# Designing an antibody Fv against a Heliobacteriaceae ferritin-like protein

The site on this ferritin-like diiron domain-containing protein from Heliobacteriaceae poses a problem of mixed chemistry. Its helices expose leucine, valine and aromatic side chains among lysines, glutamates and amides, so a binder must cover nonpolar surface without leaving polar groups unpaired. All structures and binding effects described here are computed predictions rather than laboratory measurements.

Target sequence: MVRTKENILKALVYEQAAYYNYRKFAEEAKKEGLPEVVEVFQELAGQELEHKNKLLSQLKKLVPPDLTRGKRRLSVIPGPNNS

Starting Fv: VH: EVQLVQSGAEVKKPGSSVKVSCKASGGTSIVYLISWVRQAPGQGLEWMGGIYPVVGFPNYAQKFQGRVTITADESTSTAYMELSSLRSEDTAVYYCARWDIDIDDKVSWGQGTLVTVSS VL: NFMLTQPHSVSESPGKTVTISCTRSSGNILLNNVYWYQQRPGSAPTTVIYRDTDRPSGVPDRFSGSIDSSSNSASLTISGLKTEDEADYYCQSYDNFNMREVFGGGTKLTVL

Backbone model:
């Protein structure tokens, strides 16, 4: 269904934004000397990454097979220069 | 590494349409954004719209709504931007750019396509 | 919708440091990743900073990006200026909820 693919994409884009936001909030909390809050934001960022990866997995199942054959590495979103 | 190669320069008359292509080579991303950005002579970068090819639905800047159509052909790794009802003010270099959302959010730019609209 | 405002031009001498600001008009600058593009005359843009602070491979470490949440702005800082850095610089952010891109107006850097 075209609508479901669109909804998964929108949710995935939202989860990615939330992941980066929590990482940025953790950095701000670190500058302010709030280590317990840093840990909470880091944990929440990890949860949002897991949510994004679940959505990616579902979207991958809905694409044509020829697009998925060489894309086994797309589930990882670490820092820059991910290999 | 993703490389984006765009179609060649075009000269168009007012009232006609132009369709610019952007072919990707390399890269392993399934979820990526292809964005179209233009630059009139001496001016800044202006976003026109974009598409996520995996889903095939586009988003357009309000200024171009009704005149621009953005599409993608996944089988050829090519995105297209068509601008209709051309005016002299549409003379610009048209760029595509690609974000690999499912990998690292890095951005690659095409080389640009000059579209000249003159009588 | 939000806007990104950049100074129209900046200039500085070789070897010195310049900072180009990018101020977000509404909402929180932290909510969307900021990108910086360099465009030399006659050339396509190239990415010098992505995700606020990250450098693509091949971009010298004298280019740095930062965010100042108190002024709701991003900055591109170029230290050890070289004449080859003379270019236009654009900041850009993506509005994830509306799926729209926002570009700053661009800053012309002159190296005197």
């Amino acid at each position: 269904m075209v609508r479901t693919k669109e909804n998964i994409l929108k949710a995935l884009v939202y989860e990615q934004a939330a992941y980066y936001n929590y990482r940025k909030f953790a950095e701000e909390a670190k500058k302010e000397g709030l280590p317990e809050v840093v840990e909470v934001f880091q944990e929440l960022a990890g949860q949002e990454l897991e949510h994004k990866n679940k959505l990616l997995s579902q979207l991958k199942k809905l694409v044509p097979p020829d697009l998925t054959r060489g894309k086994r590495r797309l589930s990882v979103i670490p820092g820059p220069n991910n290999s | 590494e993703v490389q984006l190669v765009q179609s060649g320069a075009e000269v168009k008359k007012p009232g006609s349409s132009v369709k610019v292509s952007c072919k990707a080579s390399g890269g392993t991303s399934i979820v990526y954004l292809i964005s179209w950005v233009r630059q009139a002579p001496g001016q800044g970068l202006e976003w026109m719209g974009g598409i996520y090819p995996v889903v095939g639905f586009p988003n357009y800047a309000q200024k171009f709504q009704g005149r621009v159509t953005i599409t993608a052909d996944e089988s050829t790794s090519t995105a297209y931007m068509e601008l209709s009802s051309l005016r002299s003010e549409d003379t610009a270099v048209y760029y595509c750019a690609r974000w690999d959302i499912d990998i690292d959010d890095k951005v690659s730019w095409g080389q640009g396509t000059l579209v000249t609209v003159s009588s | 919708n939000f806007m990104l405002t950049q100074p129209h031009s900046v200039s500085e001498s070789p070897g010195k440091t310049v900072t180009i600001s990018c101020t977000r008009s509404s909402g929180n600058i932290l909510l969307n990743n900021v990108y910086w593009y360099q465009q030399r005359p006659g050339s396509a843009p190239t990415t010098v900073i992505y995700r606020d602070t990250d450098r693509p491979s091949g971009v010298p470490d004298r280019f740095s990006g930062s965010i100042d949440s108190s002024s709701n702005s991003a900055s591109l800082t170029i230290s050890g200026l070289k004449t080859e850095d003379e270019a236009d610089y654009y900041c850009q952010s993506y509005d994830n909820f509306n799926m729209r891109e926002v570009f700053g107006g661009g800053t012309k850097l002159t190296v005197l």

HC and LC mark the binder's heavy and light chains, each numbered sequentially rather than by an antibody scheme. Every round modifies the incumbent, the best design so far.

## Round 1

For HC Ser29Gly + HC Tyr52Arg + LC Phe97Lys, predicted affinity is lower than the starting design's. The variant cannot be placed reliably on the target. In the incumbent, HC Tyr52 rests against target Leu9 and Val13, and LC Phe97 against target Tyr14, so replacing these rings with charged side chains plausibly costs nonpolar packing.

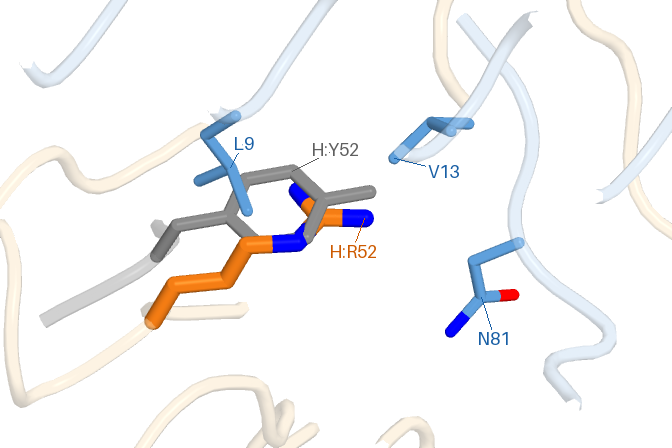
HC Tyr52Arg near target Leu9 and Val13, with the old side chain gray, the new one orange and target residues blue. Throughout, dashed lines are the polar contacts of just the one model drawn; the discussion ignores those that don't recur across predictions.

## Round 2

The binder carrying HC Ser29Thr + HC Asp105Glu + LC Leu31Phe is predicted to outperform the incumbent, and replaces it. HC Glu105 keeps the hydrogen bond to target Gln16 and now packs against target Tyr20 instead of bonding to it. LC Phe31 trades contact with target Asn21 for an aromatic partner, Phe25, while HC Thr29 only grazes target Arg69. Better packing may explain the gain, but no substitution is isolated.

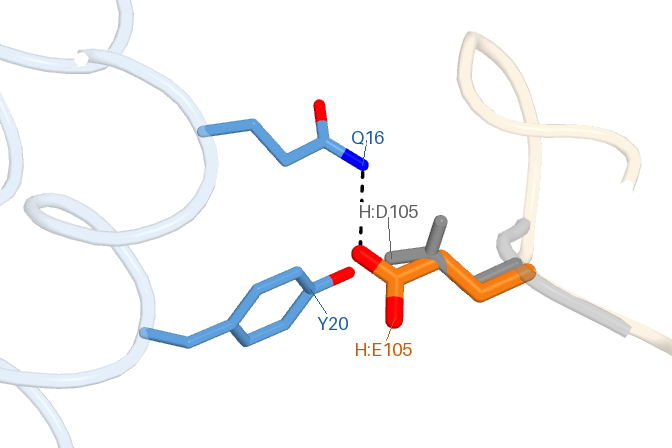
HC Asp105Glu beside target Gln16 and Tyr20.

## Round 3

Incorporating HC Thr29Ser + HC Asp102Glu + LC Asn28Ser is expected to boost affinity, and all are carried forward. HC Glu102 retains contact with target Leu56 and adds a salt bridge to Lys60, presumably through its longer reach. Neither serine makes a lasting contact. The pose also shifts, and HC Ile101 and HC Glu105 lose their hydrogen bonds to target Gln16, so the bridge is only part of the change.

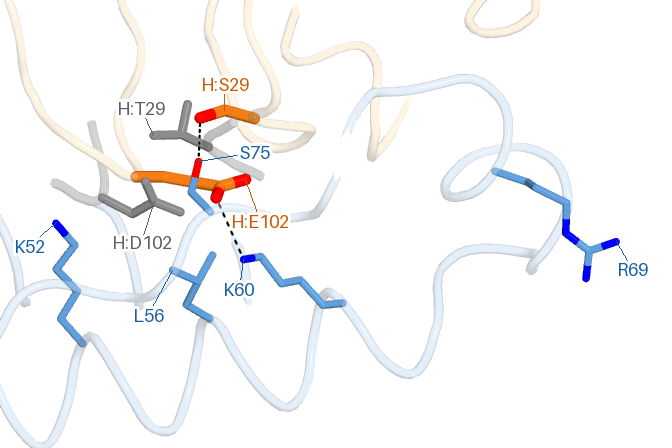
HC Asp102Glu and HC Thr29Ser with target Leu56, Lys60 and Arg69.

## Round 4

The modelled affinity of HC Glu102Tyr + LC Met99Val appears far lower than the incumbent's. No dependable pose emerges. Tyrosine removes the charge that pairs with target Lys60 and adds bulk near Leu56, a plausible cause. LC Met99 only brushes target Val13 in the incumbent, though its replacement may also contribute.

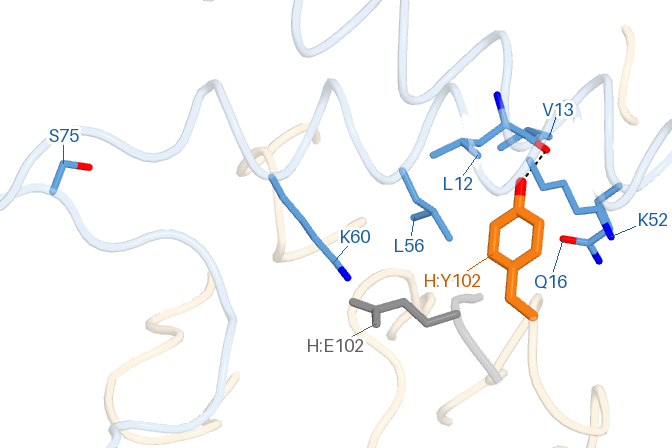
HC Glu102Tyr with target Lys52, Leu56 and Lys60.

## Round 5

For HC Thr28Val + HC Tyr52Val + LC Arg51Trp, predicted affinity is lower than the incumbent's. LC Trp51 spreads over target Gln16, Ala17 and Tyr20 but gives up arginine's hydrogen bond to Tyr20. In the shifted pose, the shorter HC Val52 reaches target Leu9 but no longer Val13. The added aromatic surface apparently cannot repay these losses.

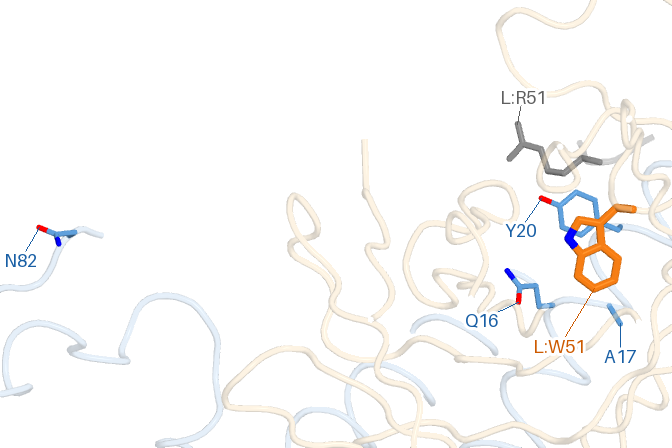
LC Arg51Trp beside target Gln16, Ala17 and Tyr20.

## Round 6

The binder carrying HC Asp104Pro + LC Phe97Lys is predicted to underperform the incumbent by a wide margin. HC Asp104 hydrogen-bonds to target Gln16 and Tyr20, whereas proline merely skims Tyr20 and may also constrain CDR-H3. LC Lys97 loses the ring's contact with target Tyr14, and the pose moves. Either substitution could be responsible.

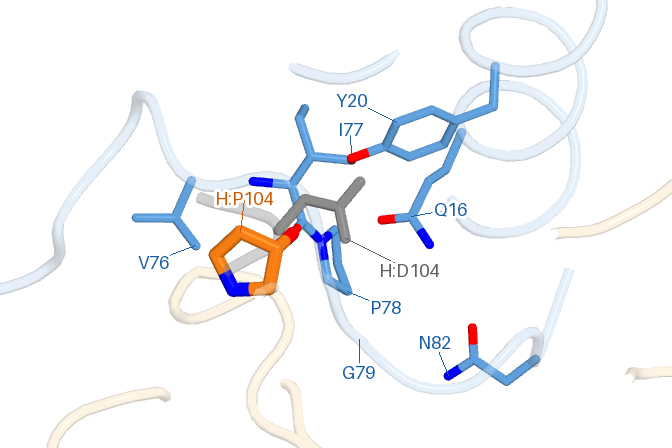
HC Asp104Pro with target Gln16 and Tyr20.

## Round 7

Incorporating HC Val31Tyr + HC Ile101Thr + LC Phe97Ile is expected to reduce affinity sharply. As the pose shifts, HC Tyr31 exchanges target Leu59 for Leu12. The smaller, polar HC Thr101 loses packing against target Val13 and Gln16, and its backbone bond moves from Lys52 to Gln16. LC Ile97 scarcely reaches target Tyr14. Poorer coverage of this helix is a likely cost.

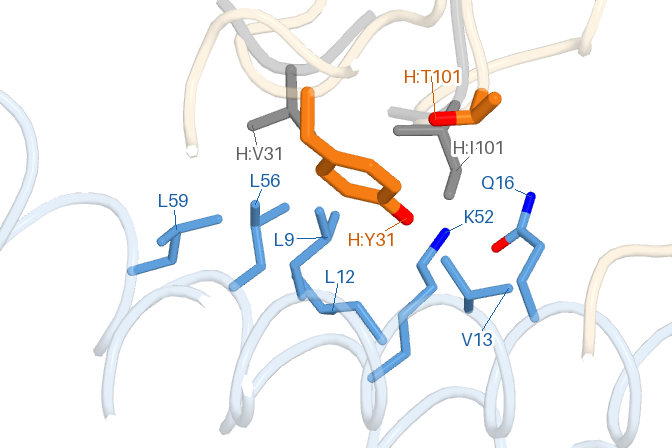
HC Val31Tyr and HC Ile101Thr with target Leu12, Val13, Gln16 and Leu56.

## Round 8

The computed affinity of HC Ser29Met + HC Tyr52Leu + LC Asn33Asp appears far lower than the incumbent's. The variant has no reliable placement. LC Asn33 lies against target Tyr20 and hydrogen-bonds to Lys24. Aspartate might suit that lysine, but could be costly to desolvate beside the ring. Losing the HC Tyr52 ring over target Leu9 and Val13 is another candidate.

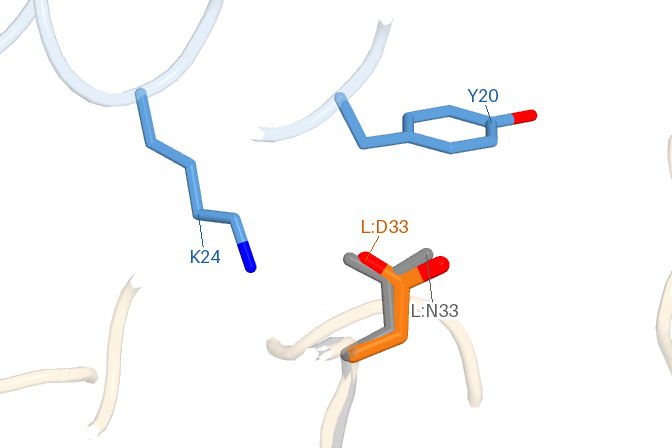
LC Asn33Asp, laid onto the incumbent's pose, with target Tyr20 and Lys24.

## Round 9

For HC Ser29Tyr + HC Val31Phe + HC Ile101Gln, predicted affinity falls far below the incumbent's. HC Gln101 makes backbone hydrogen bonds but lacks isoleucine's packing against target Val13 and Gln16. HC Phe31 gains target Leu9 and Leu12 while leaving Leu59, and HC Tyr29 finds no steady partner. The altered pose brings LC Arg51 near target Arg23, where like charges may repel.

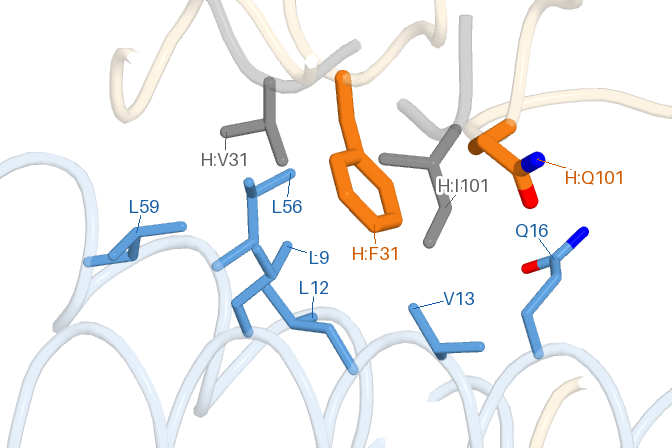
HC Val31Phe and HC Ile101Gln with target Leu9, Leu12, Val13 and Gln16.

## Round 10

The binder carrying LC Ile29Glu + LC Asn96Ile is predicted to underperform the incumbent. LC Ile96 keeps target Val13 and trades Ala17 for Tyr14 as the pose shifts. LC position 29 holds no target contact before or after. The contacts offer no clear explanation, though a new charge could disturb CDR-L1 itself.

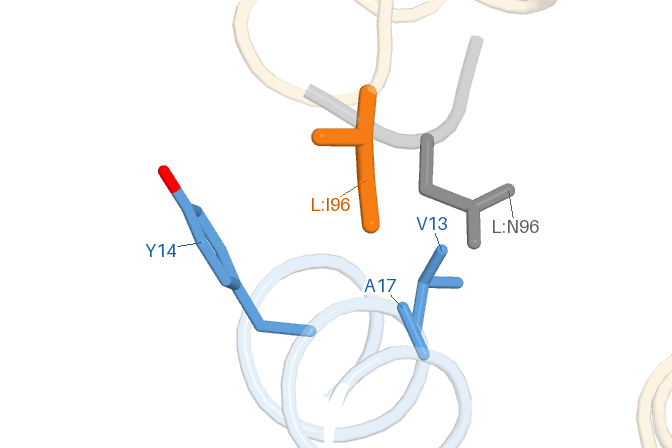
LC Asn96Ile beside target Val13, Tyr14 and Ala17.

## Round 11

Incorporating HC Tyr52Trp + HC Trp99His is expected to leave affinity about the same, so the incumbent stays. HC Trp52 covers target Leu9 and Val13 as tyrosine does, suggesting that another aromatic ring can serve here. HC His99 gives up only a marginal contact with target Gln16.

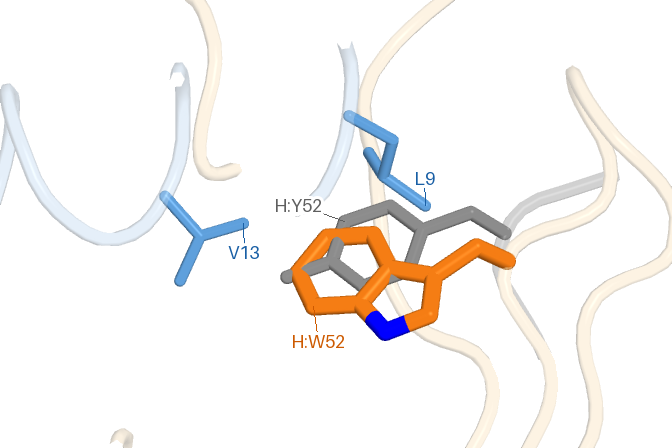
HC Tyr52Trp beside target Leu9 and Val13.

## Round 12

The modelled affinity of HC Pro58Thr + HC Trp99Arg appears higher than the incumbent's, and both substitutions are kept. Neither new residue contacts the target steadily, so the effect is probably indirect. The pose shifts, restoring hydrogen bonds to target Gln16 from HC Glu105 and the HC Ile101 backbone. HC Val54 regains target Leu59, while other contacts lapse, including HC Ile101 against target Val13.

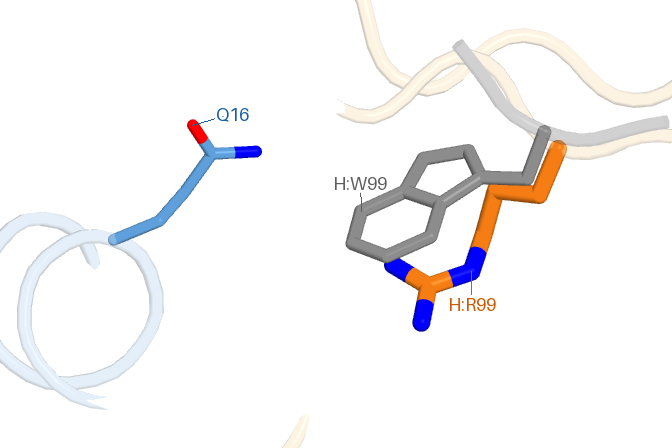
HC Trp99Arg with target Gln16.

## Round 13

For HC Gly27Leu + HC Tyr32Lys + LC Leu30Gln, predicted affinity is lower than the new incumbent's. LC Leu30 packs against target Lys24, Phe25 and Glu28, with a backbone bond to Lys24, whereas glutamine only grazes Asn21 and Lys24. LC Ser69 also loses its hydrogen bond to target Glu28. Neither HC position holds a target contact, making the leucine's loss the likeliest cause.

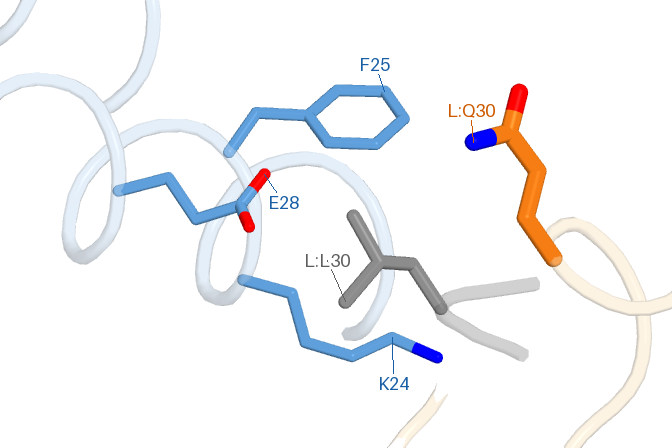
LC Leu30Gln beside target Lys24, Phe25 and Glu28.

## Round 14

The binder carrying HC Phe57Ile + HC Ile101Thr + LC Asp52Ser is predicted to bind less well than the incumbent. HC Ile57 preserves contact with target Glu6, Leu9 and Lys10, but HC Thr101 loses the backbone bond to target Gln16. Salt bridges from LC Asp52 to target Lys24 and from HC Glu102 to target Lys60 disappear. New backbone bonds from HC Ile103 apparently do not compensate.

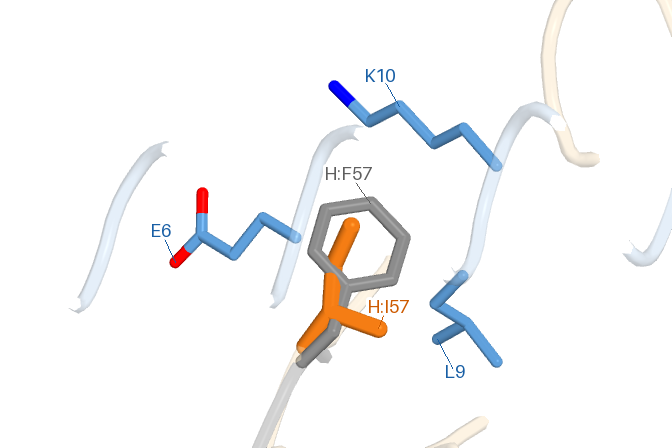
HC Phe57Ile beside target Glu6, Leu9 and Lys10.

## Round 15

Incorporating HC Tyr52Leu + HC Val55Leu + LC Phe97Ile is expected to reduce affinity greatly. No trustworthy pose results. In the incumbent, HC Tyr52 and HC Val55 share target Leu9, while LC Phe97 only brushes target Tyr14. All the replacements are nonpolar, which suggests that shape matters as well as hydrophobicity.

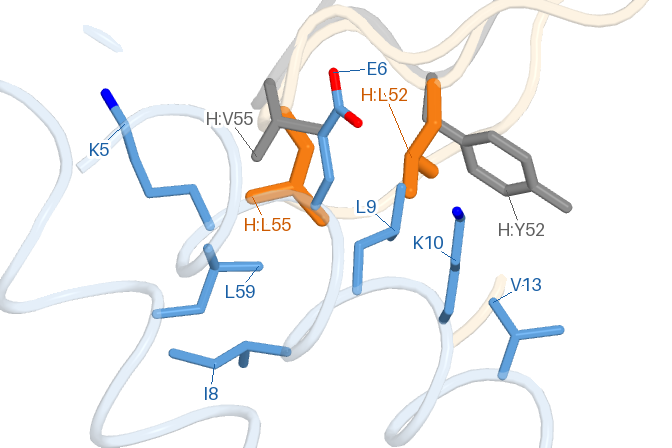
HC Val55Leu and HC Tyr52Leu, laid onto the incumbent's pose, with target Lys5, Leu9 and Val13.

## Round 16

The computed affinity of HC Glu102Asp + LC Phe31Leu + LC Asn96Ser appears about the same as that of the incumbent, which stays. HC Asp102 loses the bridge to target Lys60, LC Leu31 contacts target Asn21 and Phe25, and LC position 96 remains marginal. New packing by HC Val31 and LC Met99 may compensate, but neither the bridge nor the LC Phe31 ring looks indispensable.

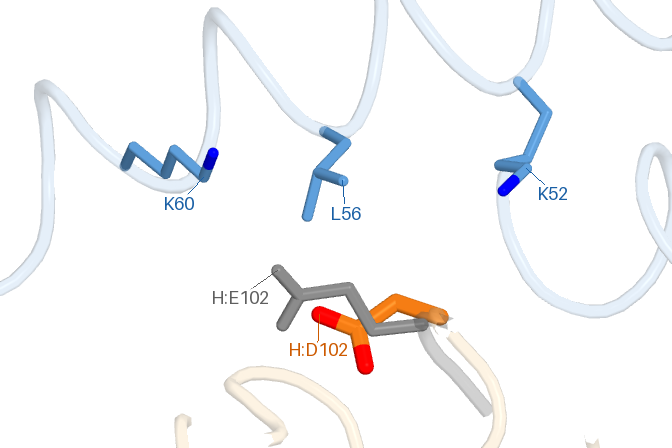
HC Glu102Asp with target Lys52, Leu56 and Lys60.

## The resulting design

The best design comes from round 12, with predicted binding far better than at the start. It carries HC Pro58Thr + HC Trp99Arg + HC Asp102Glu + HC Asp105Glu + LC Asn28Ser + LC Leu31Phe, and its interface is modelled with confidence.

Final Fv: VH: EVQLVQSGAEVKKPGSSVKVSCKASGGTSIVYLISWVRQAPGQGLEWMGGIYPVVGFTNYAQKFQGRVTITADESTSTAYMELSSLRSEDTAVYYCARRDIEIDEKVSWGQGTLVTVSS VL: NFMLTQPHSVSESPGKTVTISCTRSSGSILFNNVYWYQQRPGSAPTTVIYRDTDRPSGVPDRFSGSIDSSSNSASLTISGLKTEDEADYYCQSYDNFNMREVFGGGTKLTVL

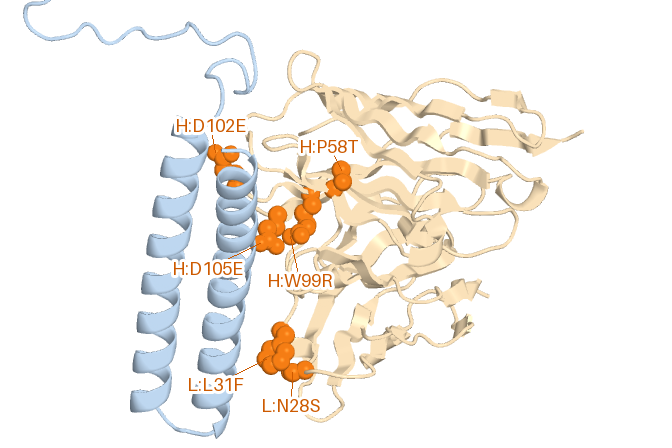
The final complex, with the target pale blue, the binder pale orange and side chains that differ from the start as orange spheres.

## What this target wants

Because substitutions come in groups, preferences at single positions are inferences. The predictions favor an aromatic residue at HC 52 over target Leu9 and Val13, supported by nonpolar HC Val54, Val55 and Phe57. Around target Phe25, they favor leucine at LC 30 and phenylalanine or leucine at LC 31.

Among polar contacts, they favor HC Glu105 and the HC Ile101 backbone at target Gln16, LC Arg51 at target Tyr20, and LC Asn33 and LC Asp52 at target Lys24. Either acidic residue can serve at HC 102. HC Thr58 and HC Arg99 are best kept together.

The predictions disfavor combinations that remove the ring at HC 52 or LC 97, put a ring at HC 31 or 102, make HC 101 or LC 30 polar, or place proline at HC 104.